Q: What is the target?

A: A C_GCAxxG_C_C family protein from Clostridia, or possibly one domain of it. The site spans its N-terminal helix, a nearby helix and the loop that follows.

Q: The target sequence is: MNRKELAARLHKQGFNCAQAVACSYCNVMGTDPRQVFRMAEPFGLGMGSMGTCGAVSAMAMVIGMKISDGDMDHPKTKRECYQMMKEATEAFLNKNRSIVCRQLKGVDTGEPLRSCDGCIQDAVEILDRLLLGIEA

The starting design, a 90-residue minibinder, is: GAKEMMAELAKDPKIEKELLRSFQKFYGFTLRFFKENPDVKEQEAYLELVLLNLEVAIDLVKDKRQKKLFKKLFKAFEKDFREAIREMAA

How should I read your answers?

A: All structures and binding outcomes here are computed; none is measured. Mutations are always in the binder, and each step is compared with the working design, the best so far.

Q: The first step is F26L, F29Q and D59Y. In helix 2, F26 packs against target C26, N27 and P33, and F29 against T31 and D32. In helix 3, D59 hydrogen-bonds to the target's M1 backbone. Better, worse or a tie?

A: Far worse, as predicted, with no reliable pose. Losing two aromatic rings may strip the cover from the target's loop, though D59Y could contribute.

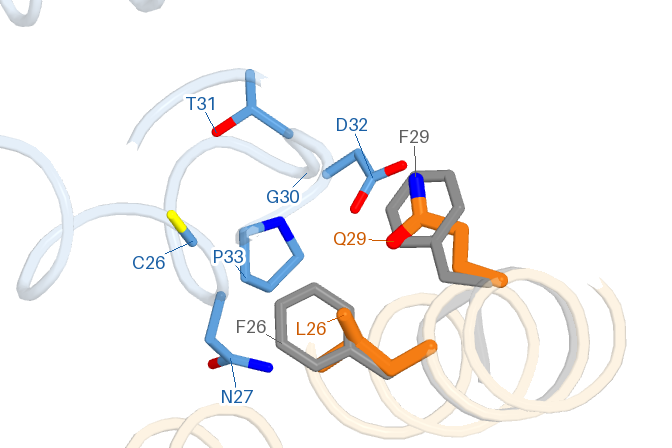
F26L and F29Q, overlaid on the earlier pose near target C26, N27 and G30 to P33, with old side chains gray, new ones orange and target residues blue. The close-ups each come from a single predicted structure, whose polar contacts are dashed; only those that persist from model to model count as bonds in the text.

Q: Would E42D with L49F change binding? In helix 3, E42 grazes target R34, while L49 sits among target L10, F15, C23 and P33.

A: Yes, predicted binding is weaker, and the placement is uncertain. Phenylalanine may be too bulky for that hydrophobic pocket.

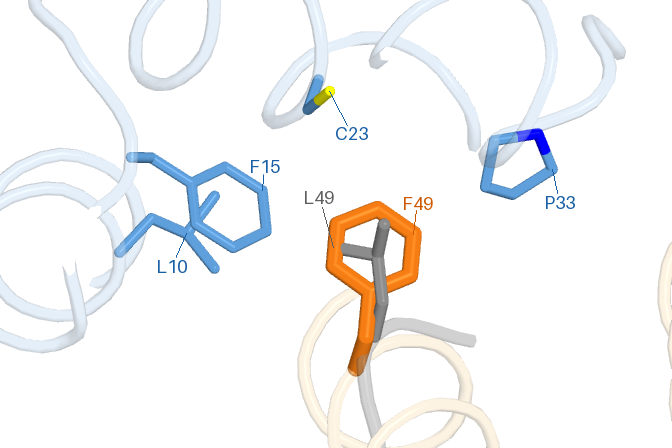
L49F beside target L10, F15, C23 and P33.

Q: Do S22Q and D59N make a better binder? S22, in helix 2, hydrogen-bonds to target N27, including its backbone, and D59 to the M1 backbone.

A: They are predicted to, and both enter the working design. Q22 hydrogen-bonds to target N27 and packs against N27 and V28, while N59 keeps the M1 bond. Glutamine's longer reach may help, but neither mutation is tested alone.

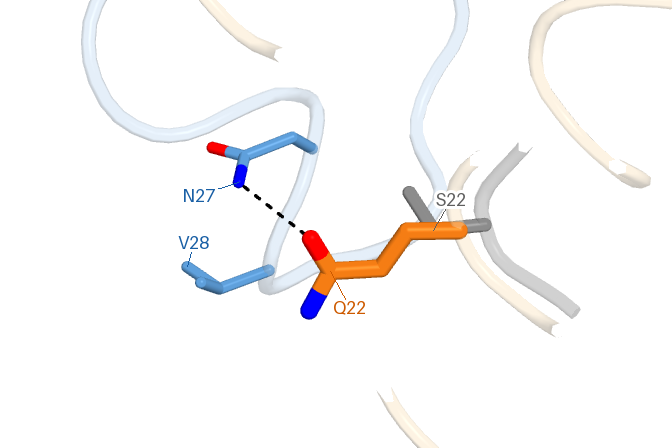
S22Q beside target N27 and V28.

Q: Do E16D, Q22S and A76L affect binding? Q22 lies against target N27 and V28; E16, in a loop, and A76, in helix 4, have no steady contact.

A: They seem to: modelled binding weakens. S22 regains its bonds to target N27 but loses the packing, the likeliest cause, since the other two still make no contact.

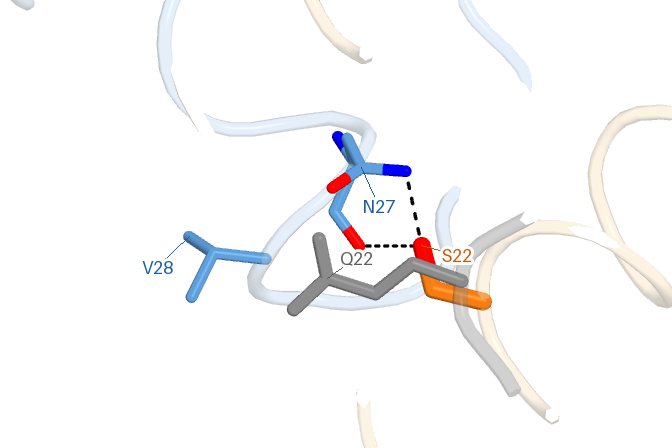
Q22S beside target N27 and V28.

Q: Do Y46F, V56A and N59F raise, lower or preserve binding? All are in helix 3. Y46 hydrogen-bonds to target D32 and packs on P33 and R34, V56 meets N2, R3 and L6, and N59 bonds to M1.

A: They lower it sharply in the prediction, leaving no dependable pose. Two hydrogen-bonding groups and some hydrophobic bulk go at once, so the blame cannot be divided.

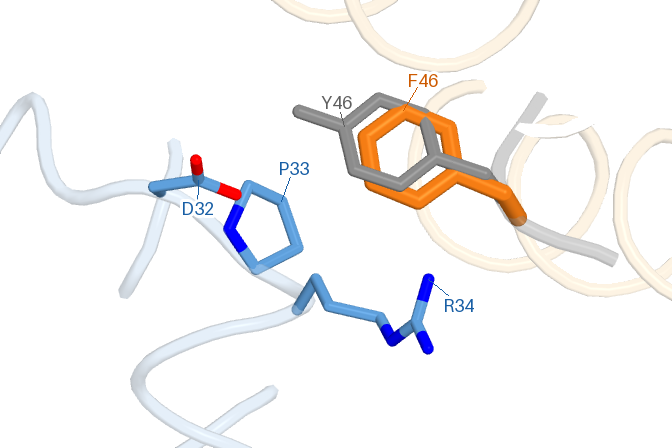
Y46F beside target D32, P33 and R34.

Q: True or false: K14E, E16D and Q22S leave binding about equal? Of these, only Q22 steadily touches the target, at N27 and V28.

A: False; the variant is expected to bind worse. Serine again bonds without packing, and binder K25 loses contact with target G30. This fits a preference for glutamine, though the loop mutations may matter too.

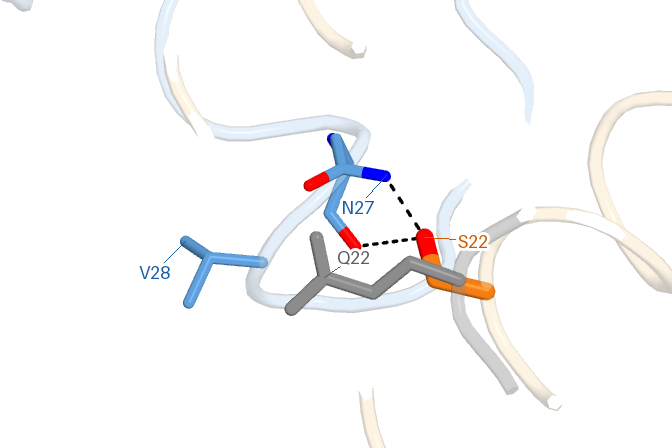
Q22S near target N27 and V28.

Q: How would you tag L60E with K79A? L60, in helix 3, only brushes target R3 and I134, and K79, in helix 4, has no steady contact.

A: Better, by prediction, and both are carried forward. E60 forms a salt bridge with target R3, while A79 makes no contact. Replacing a little-used leucine with a complementary charge plausibly explains the gain.

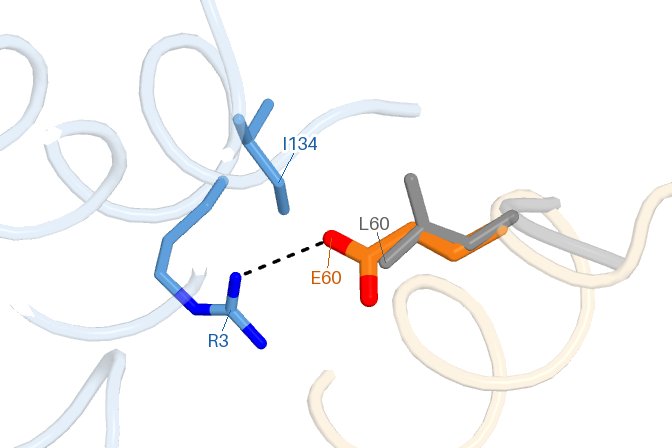
L60E beside target R3 and I134.

Q: Would Q22S, E60L and F74L bind any differently? Q22 meets target N27, E60 pairs with R3, and F74, in helix 4, has no steady contact.

A: Yes, more weakly in the model. L60 packs on target I134, and binder F26 adds contacts with G30 and P33. These apparently cannot replace the salt bridge and glutamine's packing, although F74L could also disturb the fold.

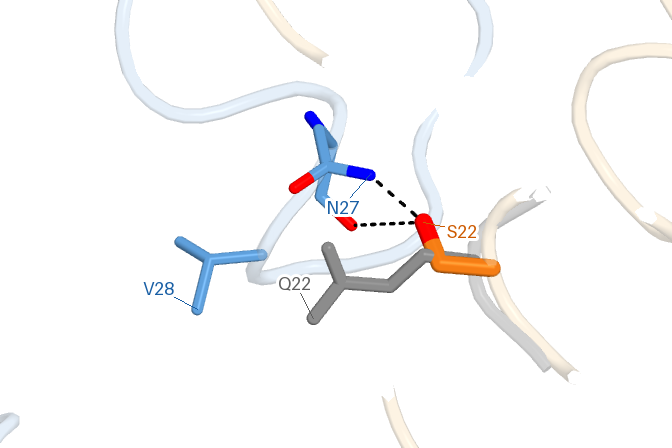
Q22S with target N27 and V28.

Q: Do N37T and N53H improve the binder? Loop residue N37 hydrogen-bonds to target R34, and N53, in helix 3, to the backbone of target C23, C26 and N27.

A: No, predicted binding is about the same, so the working design stands. T37 keeps the R34 bond. H53 retains only the C23 bond but packs against target L6, C26 and N27, perhaps compensating. Binder Y46 and L49 lose touch with target P33 and C23, respectively.

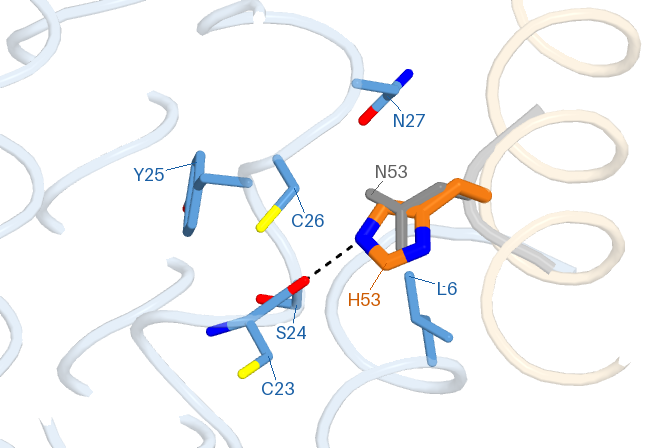
N53H beside target L6 and C23 to N27.

Q: Do F29W, V56T and E60F affect binding? F29 covers target G30 to D32, V56 packs on M1, N2, R3 and L6, and E60 pairs with R3.

A: They seem to: computed binding weakens greatly, and no trustworthy pose emerges. A larger ring, a hydroxyl in a packed spot and the lost charge are all suspects.

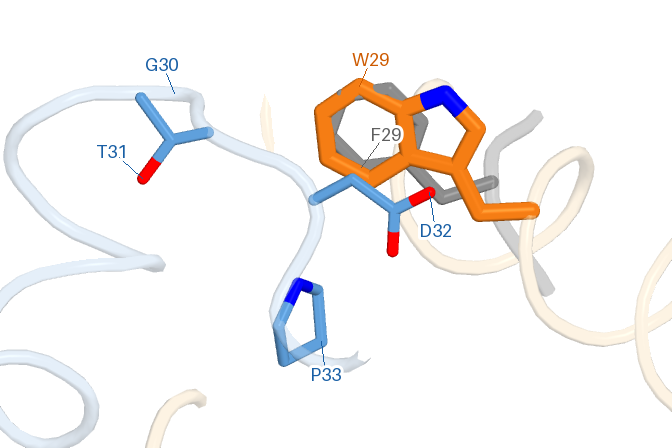
F29W beside target G30, T31, D32 and P33.

Q: Do L49F and E60Q raise, lower or preserve binding? L49 occupies the pocket by target L10, F15, C23 and P33, and E60 bridges to R3.

A: They lower predicted binding greatly. Q60 hardly reaches target R3. F49 adds target C26 to its contacts, but binder N53 loses its bond to C23, K25 its bond to G30, and Y46 its packing on R34. The ring may wedge its neighbours away, compounding the lost salt bridge.

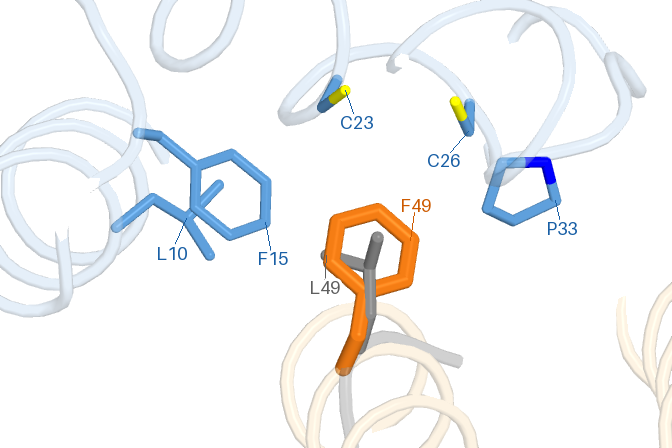
L49F among target L10, F15, C23, C26 and P33.

Q: True or false: Q22E, Y46F and E55V leave binding about equal? Q22 meets target N27, Y46 bonds to D32, and E55, in helix 3, skims M1.

A: False; the variant is modelled as worse. E22 and V55 keep similar contacts. F46 still packs on target P33 and R34 but cannot bond to D32, suggesting that the hydroxyl matters. Binder K25 also loses its bond to target G30.

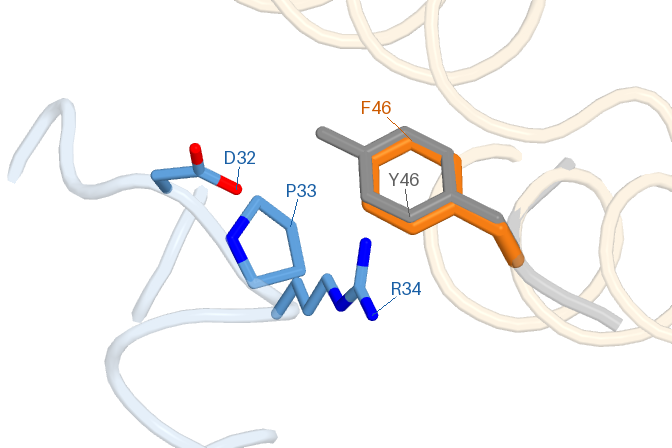
Y46F near target D32, P33 and R34.

Q: How would you tag E48R, V50T and L52K, all in helix 3? E48 forms a salt bridge with target R9, V50 grazes P33, and L52 packs on M1, L6 and R9.

A: Far worse, by prediction. R48 has no steady contact, T50 changes little, and K52 gives up target R9 while bonding to Q13. Two positive charges near R9 probably repel it, and a new salt bridge from binder E42 to target R34 does not make up the loss.

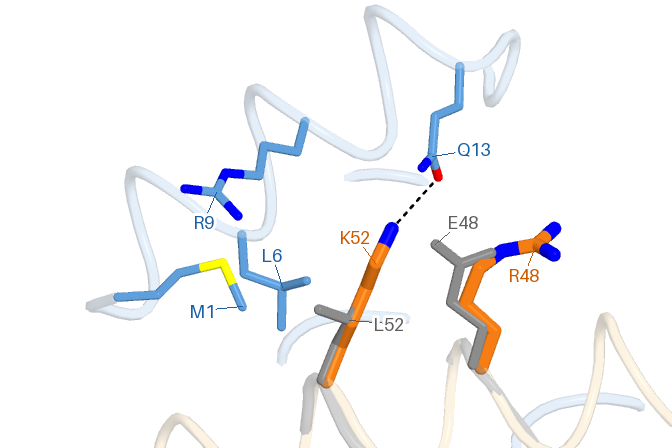
L52K and E48R near target M1, L6, R9 and Q13.

Q: Would F33Y, N37E and Y46L change binding? F33, in helix 2, packs on target R34, N37 bonds to it, and Y46 engages D32, P33 and R34.

A: Yes, it is expected to weaken. Y33 keeps its packing, but E37 loses contact and L46 scarcely reaches target P33 and R34. The loosened grip on this stretch likely outweighs a new salt bridge from binder R32 to target D32.

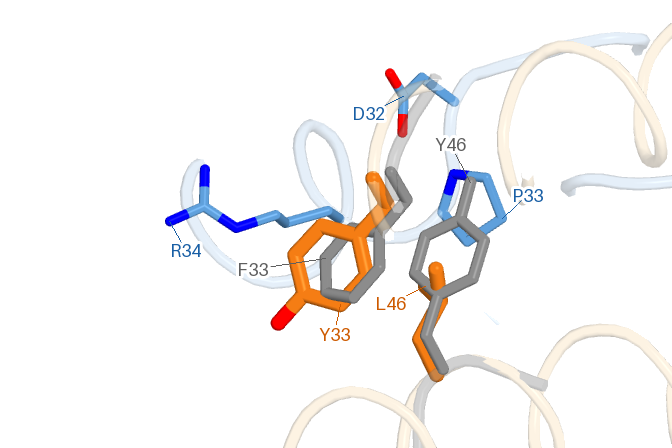
Y46L and F33Y beside target D32, P33 and R34.

Q: Do F26V and N53W make a better binder? F26 rests on target C26 and N27, and N53 bonds to the backbone there and at C23.

A: No, a far worse one in the prediction, with no convincing pose. Valine may leave a gap, and tryptophan may not fit where asparagine and histidine do.

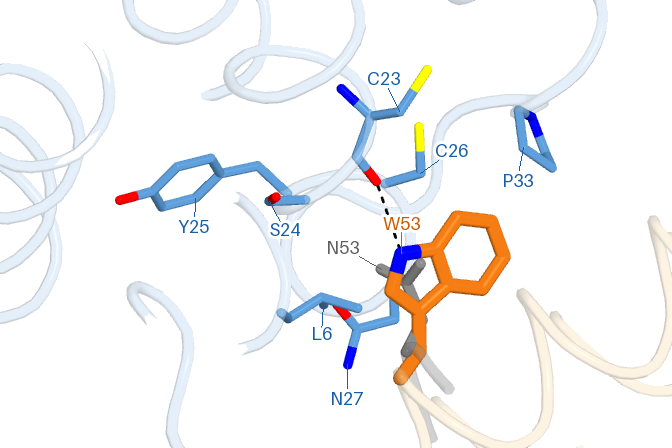
N53W beside target L6, C23 to N27 and P33.

Q: Do K3A, A57G and M88N affect binding? A57, in helix 3, lightly touches target N27; K3, in helix 1, and M88, in helix 4, have no steady contact.

A: They seem to: predicted binding improves greatly, and all three are kept. Their own contacts are unchanged and do not explain it. Elsewhere, binder Q22 picks up target V28, F26 picks up P33, and N53 adds a backbone hydrogen bond to N27. Removing the methyl at 57 may allow closer seating, but that is untested alone.

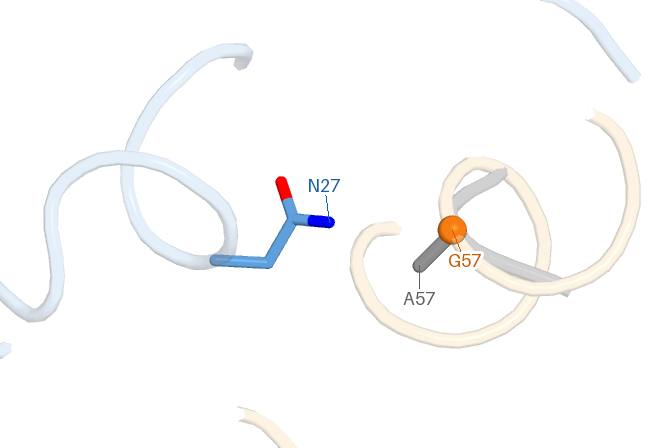
A57G beside target N27.

Q: Which design is best overall?

A: That one, with a confidently modelled interface and far better predicted binding than the start. It carries K3A, S22Q, A57G, D59N, L60E, K79A and M88N.

Its sequence is: GAAEMMAELAKDPKIEKELLRQFQKFYGFTLRFFKENPDVKEQEAYLELVLLNLEVGINEVKDKRQKKLFKKLFKAFEADFREAIRENAA

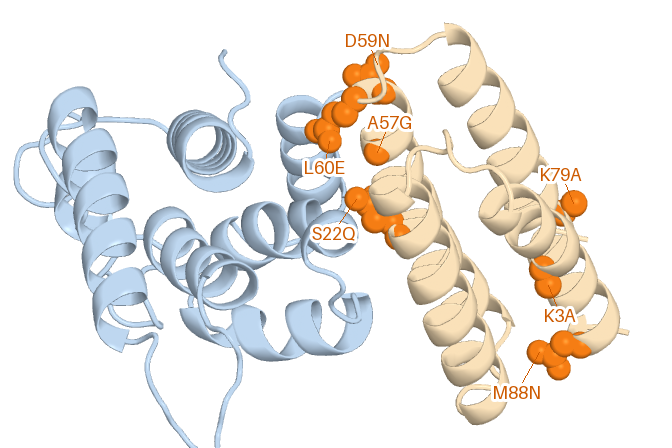
The final complex, target pale blue and binder pale orange, with side chains that differ from the start as orange spheres.

Q: What does this target want from a binder?

A: The predictions favor an interface built on helices 2 and 3, though the evidence comes from grouped mutations. Binder F26, F29, F33 and Y46 lay aromatic rings along target C26 to R34, with the tyrosine hydroxyl reaching D32. Aliphatic L49, L52 and V56 cover the patch around target L6 and L10. Around target N27, the predictions favor glutamine at 22, asparagine or histidine at 53 and possibly glycine at 57. Glutamates at 48 and 60 pair with target R9 and R3.

They disfavor extra bulk at 49, tryptophan at 53, smaller side chains at 22, 26 and 46, and removing or reversing the charges that face those two arginines.